# Mutational analysis of an antibody Fv designed against an HTH cro/C1-type protein

The target is an HTH cro/C1-type domain-containing protein from Alphaproteobacteria, possibly represented here by a single domain. The site comprises two helical segments and the loop joining them. All structures and binding outcomes are predicted, not measured.

Target sequence: MDVQALIGWNVNRLREDLGISQTELALRCVIVSQGYISKLETGERNPTAVIQFIIATALNVEVGELFSQSNAPAIYIEGPILIKSKRSKIKSLEVQF

Starting Fv: VH: QVQLQQSGPGLVKPSQTLSLTCTVAGGSITSGSYQWSWIRQPAGKGLEWIGRINRRGSTYYNPSLKSRVTISVDTSKNQFSLRLSSVTAEDTAVYYCARGGDLDIDSGLKLDVWGKGTTVTVSS VL: AIRMTQSPSSLSASVGDRVTITCQASQDINISLNWYQQKPGKAPKLLIYVASNLQTGVPSRFSGSGFGTDFTFTISSLQPEDIATYYCQQSYQQPWTFGQGTKLEIK

Backbone model:
Amino acid sequence: MDVQALIGWNVNRLREDLGISQTELALRCVIVSQGYISKLETGERNPTAVIQFIIATALNVEVGELFSQSNAPAIYIEGPILIKSKRSKIKSLEVQF
Amino acid sequence: QVQLQQSGPGLVKPSQTLSLTCTVAGGSITSGSYQWSWIRQPAGKGLEWIGRINRRGSTYYNPSLKSRVTISVDTSKNQFSLRLSSVTAEDTAVYYCARGGDLDIDSGLKLDVWGKGTTVTVSS
Amino acid sequence: AIRMTQSPSSLSASVGDRVTITCQASQDINISLNWYQQKPGKAPKLLIYVASNLQTGVPSRFSGSGFGTDFTFTISSLQPEDIATYYCQQSYQQPWTFGQGTKLEIK
Repeated sequence: MDVQALIGWNVNRLREDLGISQTELALRCVIVSQGYISKLETGERNPTAVIQFIIATALNVEVGELFSQSNAPAIYIEGPILIKSKRSKIKSLEVQF
Repeated sequence: QVQLQQSGPGLVKPSQTLSLTCTVAGGSITSGSYQWSWIRQPAGKGLEWIGRINRRGSTYYNPSLKSRVTISVDTSKNQFSLRLSSVTAEDTAVYYCARGGDLDIDSGLKLDVWGKGTTVTVSS
Repeated sequence: AIRMTQSPSSLSASVGDRVTITCQASQDINISLNWYQQKPGKAPKLLIYVASNLQTGVPSRFSGSGFGTDFTFTISSLQPEDIATYYCQQSYQQPWTFGQGTKLEIK
């Protein structure tokens, strides 16, 4: 399961159903930029719980709707949950006693 | 350039269904996050947005009309259509199809491409 | 639905005049407002979107401004080809709604 892609897919879907642009959604979120929403919708962001609530409120849905699997692409929901971390690199190979 | 080509009858009898079709030329209905819309204008009056359909097939209809409106898409013909049921003389108007701007790219929604309009008369 | 009220409903002006049309929304729509020009027998044409952005191919004498509920459309120097009815339209919330229009005539 690619949770970040799933959230992005749902945000894009819900925003399109409201008939609003990424810029318009950003304006409604106040503290969230259009650039952030663009990256979020492509699955390139892991939003904090607070950011998720801000976005869901601006979309006029419960936060759980951002995780809806209904009609979602199978590639986003199949398999184990992917963990995407910039800090997963370990310096163990460079640490010598 | 995207162009919208309207077709459909200009005369409809009361209580019948008005049916209009808009063909998209120079682009694909499914490419991008466009809002494929219908708008009407009674003679000498203002503009009323009827509704739209998006690439997912999701529709929104003006609540003033929603029980009588159906908007649909035929992707194989690159067309979207309006059906308005149970028409009366009050539905006499010029009907336009229009493209709402790409919600993923444009900074805001705008109706940037319009059909030439179809004059529809509901005559008893 | 969000109601859009234009002022004035009609006006006459001379070539070269500055023309101003206002549009008021029944609730805060931030900057989500467009302006259209409609000449007799023609479809509306988009002039300005998102309050102040000039659509490609539209002459620079047209401009818009505003925020919240109050918006202004300006023609800096009226030309004979500007005879038309002008409409504002909010894009903040479906159903998208238009003002009642402003009919502009040349003296």

Numbering is sequential along each chain, with no antibody scheme applied. Fv residues are labelled heavy-chain or light-chain, and all others belong to the target. Initially, heavy-chain CDR-H2 faces Asn12, Arg13, Glu16 and Asp17, CDR-H3 follows the Gly19–Ser21 loop, and the light chain reaches Glu24 and Arg28. Each step is compared with the parent, the best design so far.

## 1. Heavy-chain aspartate 104 to tyrosine

With the parent as the baseline, this CDR-H3 mutation lowers predicted affinity. The aspartate forms a salt bridge with Arg15 and a hydrogen bond with Asn12, whereas tyrosine only grazes them. These losses apparently outweigh removing a negative charge near Glu16 and Glu41.

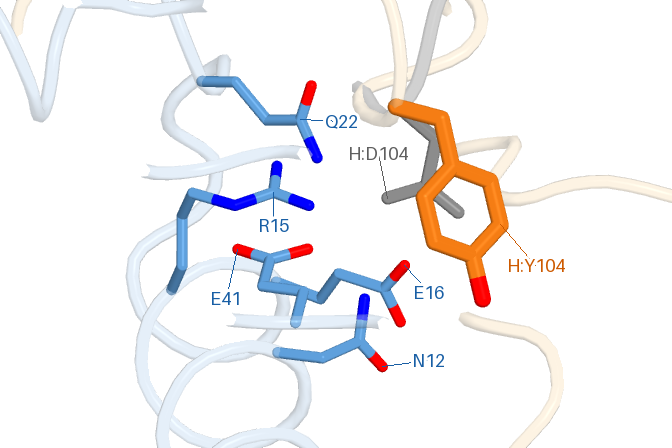
Heavy-chain aspartate 104 (gray, old) to tyrosine (orange, new), with target Asn12, Arg15, Glu16, Gln22 and Glu41 (blue). The close-ups each come from a single predicted structure, whose polar contacts are dashed; the text goes by what most predictions agree on, which may be fewer bonds.

## 2. Heavy-chain leucine 103 to phenylalanine

Relative to the parent, this CDR-H3 mutation yields a poorer predicted binder. Both residues lie against Gly19, Ile20 and Ser21 and make backbone hydrogen bonds to Arg15 and Gln22. Heavy-chain Gln35 gains a bond to the Glu16 backbone while heavy-chain Ser107 loses one to Ser21, so the contacts offer no clear explanation.

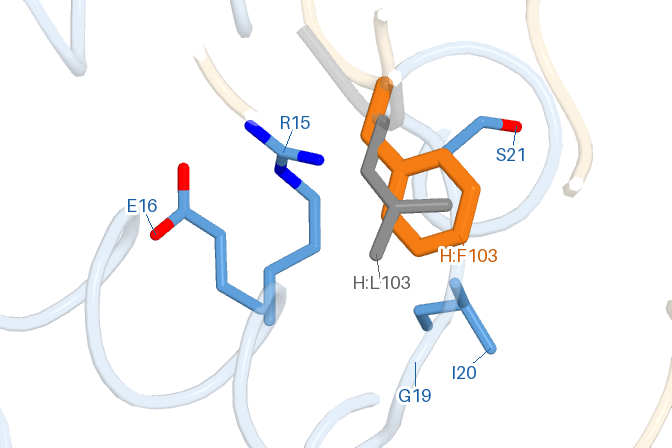
Heavy-chain leucine 103 to phenylalanine, with target Arg15, Glu16 and Gly19–Ser21.

## 3. Heavy-chain arginine 56 to aspartate

This CDR-H2 mutation is predicted to be highly detrimental to binding. The arginine hydrogen-bonds to Asn12, rests against Arg13 and pairs with Glu16. The variant cannot be placed reliably on the target, plausibly because a negative charge now faces Glu16 and Asp17.

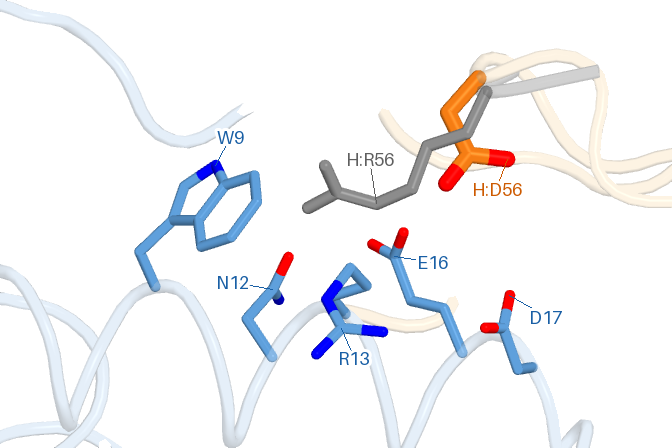
Heavy-chain arginine 56 to aspartate, overlaid on the parent's pose, with target Trp9, Asn12, Arg13, Glu16 and Asp17.

## 4. Heavy-chain aspartate 106 to serine and light-chain asparagine 30 to histidine

The double variant is expected to bind more strongly than the parent, and both mutations are carried forward. In CDR-L1, asparagine merely brushes Leu27, but the larger histidine lies against Leu27 and Glu24 and hydrogen-bonds to the latter. In CDR-H3, aspartate and serine alike only skim Ser21, and heavy-chain Ser107 loses its bond there. This step cannot apportion credit between the mutations.

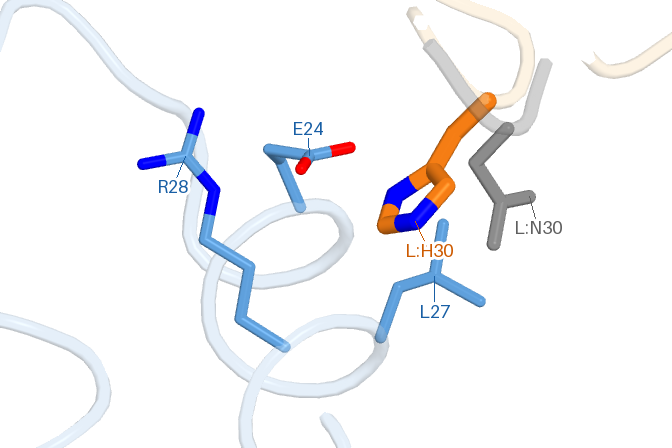
Light-chain asparagine 30 to histidine, with target Glu24, Leu27 and Arg28.

## 5. Light-chain tryptophan 96 to serine

This CDR-L3 variant is predicted to bind more strongly and becomes the parent. The tryptophan has only marginal contact with Gly19 by this stage, and serine has no persistent contact. Heavy-chain Gln35 gains a hydrogen bond to the Glu16 backbone, while heavy-chain Asp104 loses its bond to Asn12. The benefit may be indirect, with reduced bulk letting neighbouring loops settle.

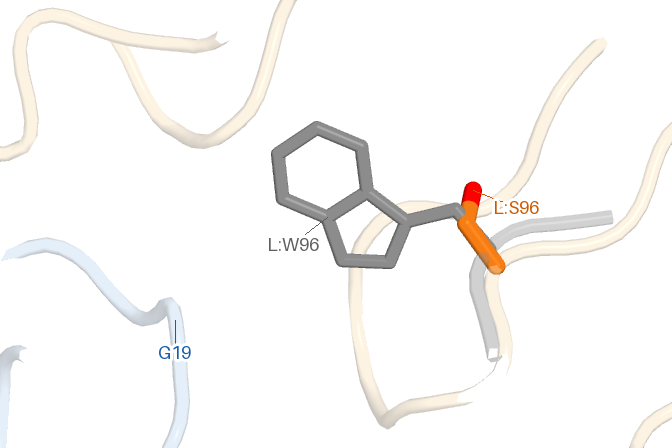
Light-chain tryptophan 96 to serine, with target Gly19.

## 6. Heavy-chain serine 58 to tryptophan

According to the model, this CDR-H2 mutation likely diminishes binding sharply. Serine hydrogen-bonds to Asp17, whereas tryptophan leans on Arg13 and Asp17 without that bond. Heavy-chain Asn54 also loses its bond to Asp17, although heavy-chain Arg52 gains a salt bridge there. The carboxylate seems better served by small hydrogen-bond donors than by a bulky ring.

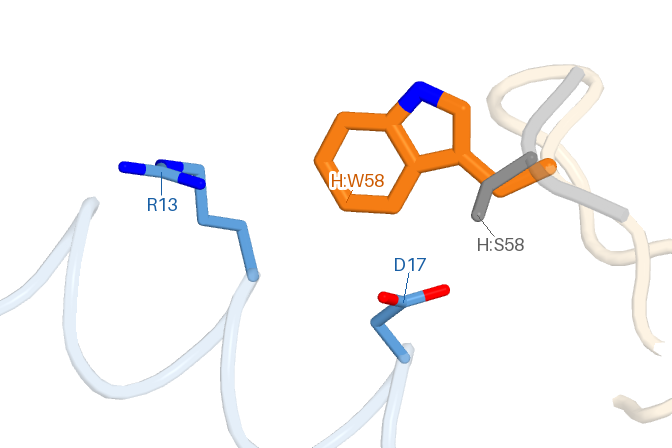
Heavy-chain serine 58 to tryptophan, with target Arg13 and Asp17.

## 7. Light-chain histidine 30 to asparagine

Against the parent, this reversion lowers predicted affinity. The Glu24 hydrogen bond and close contact with Glu24 and Leu27 disappear, despite restored bonds from heavy-chain Asp104 to Asn12 and heavy-chain Ser107 to Ser21. This isolates a contribution from the histidine, which is retained.

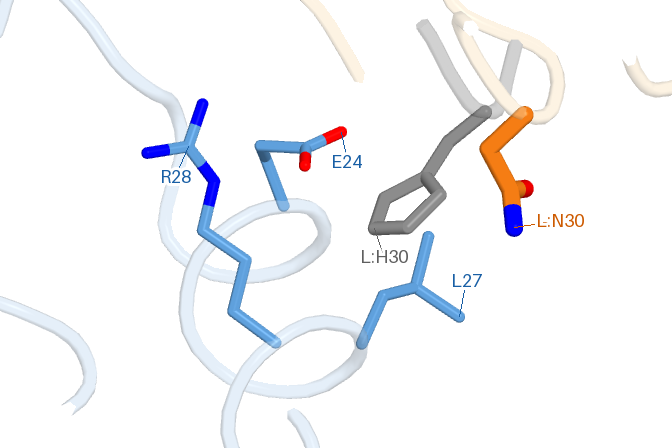
Light-chain histidine 30 to asparagine, with target Glu24, Leu27 and Arg28.

## 8. Heavy-chain isoleucine 105 to valine

This CDR-H3 mutation gives a roughly equivalent predicted binder, and the parent stands. Isoleucine hydrogen-bonds to Thr23 through its backbone, while valine bonds to the Gln22 backbone instead. Main-chain contacts may explain why a slightly shorter side chain is tolerated.

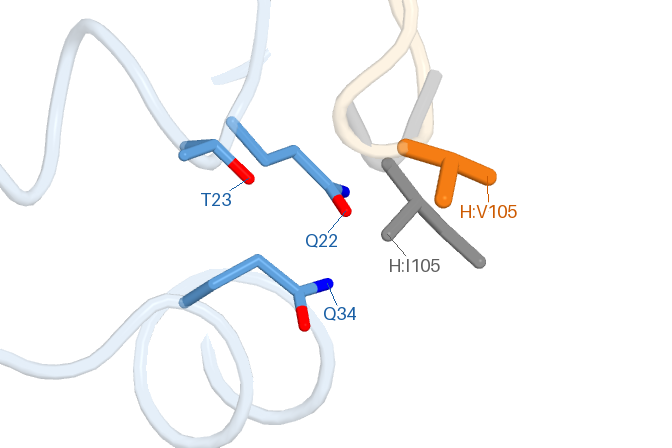
Heavy-chain isoleucine 105 to valine, with target Gln22, Thr23 and Gln34.

## 9. Heavy-chain leucine 103 to phenylalanine and light-chain tyrosine 92 to aspartate

The pair is predicted to be very detrimental to binding. In the parent, the leucine covers Gly19 and Ile20, and the CDR-L3 tyrosine lies against Glu24 and Arg28, with a backbone hydrogen bond to Arg28. No dependable binding arrangement emerges for the variant. Phenylalanine alone was unfavourable in step 2, and losing the tyrosine ring while placing an acid near Glu24 may compound that.

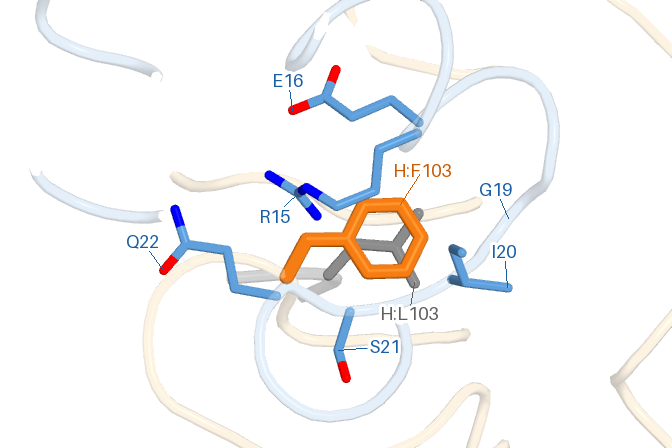
Heavy-chain leucine 103 to phenylalanine, with target Arg15, Glu16 and Gly19–Gln22.

## 10. Light-chain glutamine 94 to tyrosine

This CDR-L3 variant is expected to bind far more weakly than the parent. Glutamine hydrogen-bonds to the backbone of Asp17 and Leu18, at the end of a helix, whereas tyrosine simply rests on Leu18 and Gly19. Heavy-chain Gln35 also loses its Glu16 bond. An amide probably suits this exposed backbone better than a ring does.

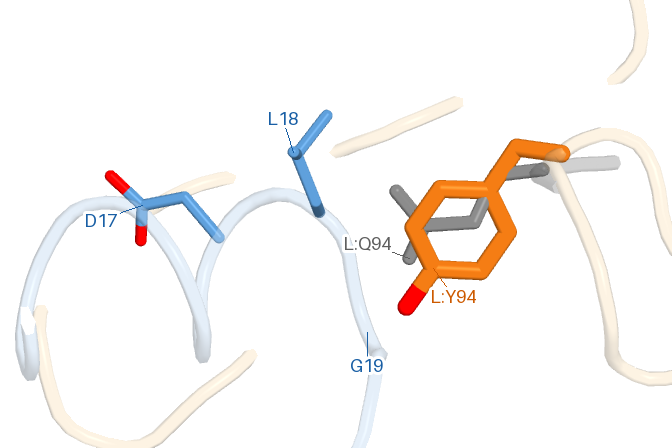
Light-chain glutamine 94 to tyrosine, with target Asp17, Leu18 and Gly19.

## 11. Heavy-chain glycine 108 to asparagine and light-chain tyrosine 92 to arginine

The double variant appears, in the model, to bind much less strongly. The CDR-H3 position remains peripheral to Ser21. Arginine forms a salt bridge with Glu24 but gives up the tyrosine's contacts with Arg28, and light-chain His30 loses its Glu24 bond. Heavy-chain Arg56 shifts from Asn12 toward Asp17, to which heavy-chain Ser58 no longer hydrogen-bonds. Neither mutation can be blamed alone.

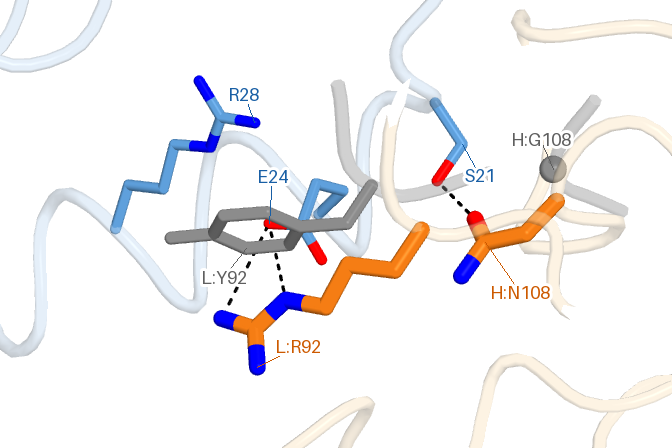
Light-chain tyrosine 92 to arginine and heavy-chain glycine 108 to asparagine, with target Ser21, Glu24 and Arg28.

## 12. Heavy-chain arginine 52 to tyrosine

The model suggests that this CDR-H2 mutation greatly diminishes binding. Tyrosine preserves the hydrogen bond to the Asp17 backbone, but light-chain Gln94 loses its own, and light-chain His30 fits less closely against Glu24. Removing a positive charge near this acidic patch may also matter.

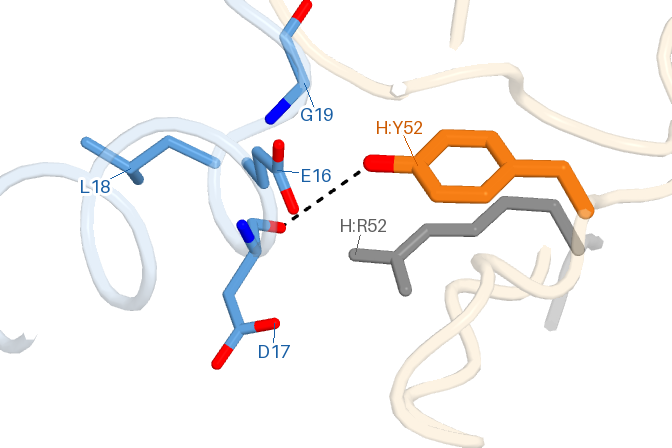
Heavy-chain arginine 52 to tyrosine, with target Glu16–Gly19.

## 13. Heavy-chain aspartate 104 to glutamine

Compared with the parent, this mutation lowers predicted affinity. Here the aspartate only brushes Arg15 and Gln22, and glutamine makes similarly faint contacts, while heavy-chain Gln35 loses its Glu16 bond. The contacts explain little, though a neutral amide forgoes any charge attraction to Arg15.

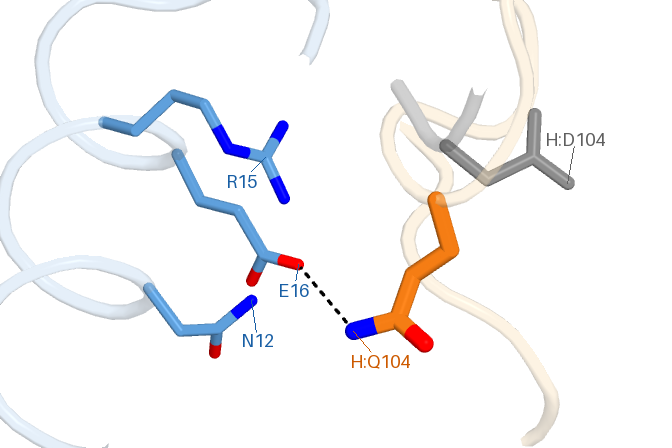
Heavy-chain aspartate 104 to glutamine, with target Asn12, Arg15 and Glu16.

## 14. Heavy-chain leucine 109 to alanine

This CDR-H3 mutation produces a better predicted binder, which becomes the parent. Both residues only graze Gly19, and hydrogen bonds from heavy-chain Gln35 to Glu16 and light-chain Ser32 to Glu24 are lost. These changes do not explain the gain, but a smaller side chain may ease the loop's fit.

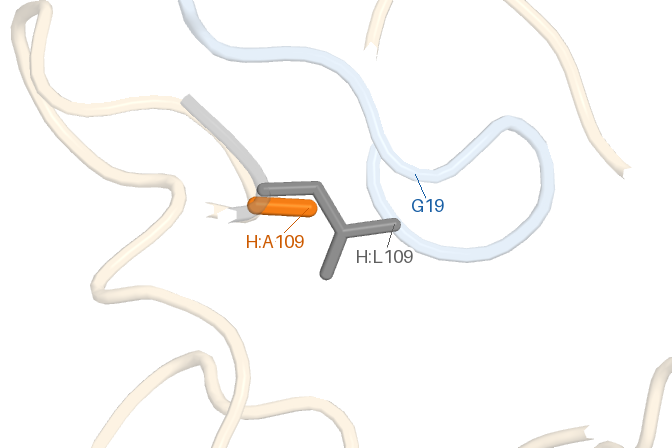
Heavy-chain leucine 109 to alanine, with target Gly19.

## 15. Heavy-chain aspartate 104 to leucine

This mutation is predicted to be strongly detrimental to binding. The aspartate again forms a salt bridge with Arg15 in this parent, which leucine cannot replace. Neighbouring heavy-chain Ile105 loses backbone bonds to Gln22 and Thr23, although light-chain Ser32 regains its Glu24 bond. Together with steps 1 and 13, this suggests that the position favours a negative charge.

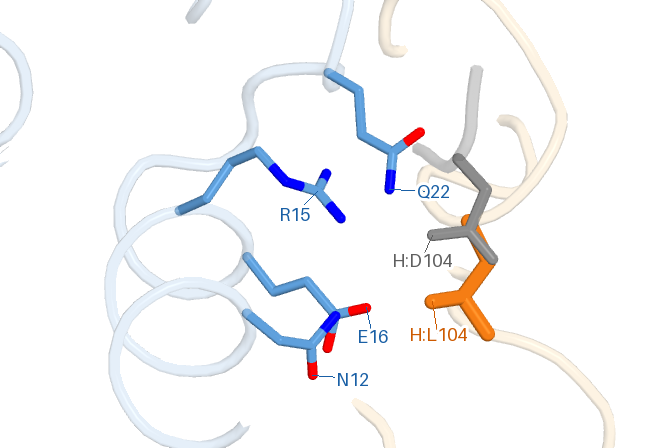
Heavy-chain aspartate 104 to leucine, with target Asn12, Arg15, Glu16 and Gln22.

## 16. Heavy-chain arginine 56 to serine

This variant is expected to show much weaker binding than the parent. Serine keeps none of the arginine's contacts with Asn12, Arg13 and Glu16, and CDR-H3 loosens at Gln22 and Thr23. New Glu16 contacts from heavy-chain Ser33 and Gln35 do not compensate. Since even a neutral replacement is costly, arginine's reach and charge probably matter beyond simply avoiding repulsion.

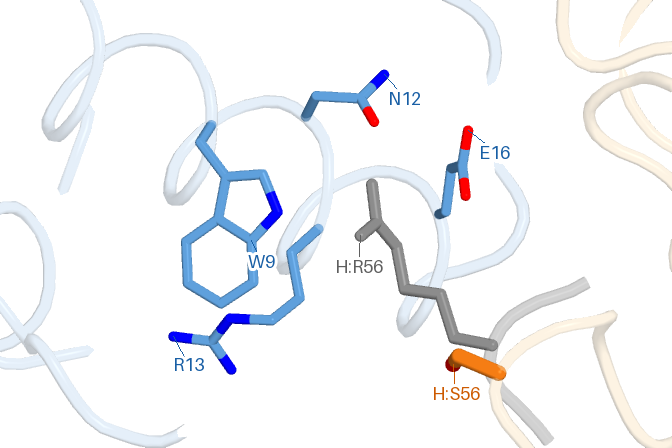
Heavy-chain arginine 56 to serine, with target Trp9, Asn12, Arg13 and Glu16.

## Final design and interface preferences

The best design comes from step 14 and carries heavy-chain Ser106 and Ala109 with light-chain His30 and Ser96. It is predicted to bind far better than the starting Fv, with a confidently modelled interface.

Final Fv: VH: QVQLQQSGPGLVKPSQTLSLTCTVAGGSITSGSYQWSWIRQPAGKGLEWIGRINRRGSTYYNPSLKSRVTISVDTSKNQFSLRLSSVTAEDTAVYYCARGGDLDISSGAKLDVWGKGTTVTVSS VL: AIRMTQSPSSLSASVGDRVTITCQASQDIHISLNWYQQKPGKAPKLLIYVASNLQTGVPSRFSGSGFGTDFTFTISSLQPEDIATYYCQQSYQQPSTFGQGTKLEIK

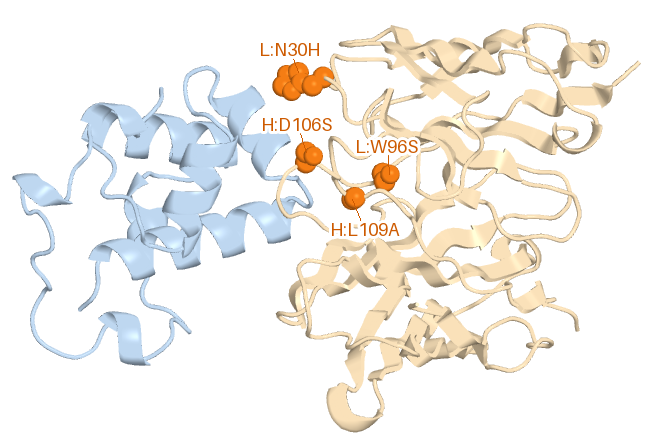
The final complex, with the target pale blue, the Fv pale orange and side chains that differ from the start as orange spheres.

At Glu16 and Asp17, the predictions favour positive charges and hydrogen-bond donors: heavy-chain Arg52, Arg56 and Ser58, supported by the untested heavy-chain Ser33, Asn54 and Arg55. Light-chain Gln94 supplies an amide for the adjacent target backbone. In CDR-H3, they favour heavy-chain Leu103 against the target loop and Asp104 opposite Arg15, while heavy-chain position 105 bonds through its backbone and accepts isoleucine or valine. The helix bearing Glu24, Leu27 and Arg28 is matched by the rings of light-chain His30 and Tyr92, although the tyrosine is tested only in double variants.

Near Gly19, the predictions favour small side chains at light-chain position 96 and heavy-chain position 109. They disfavour acidic or short residues at heavy-chain position 56, uncharged replacements for heavy-chain Asp104, and bulky aromatics in place of the polar residues around Asp17.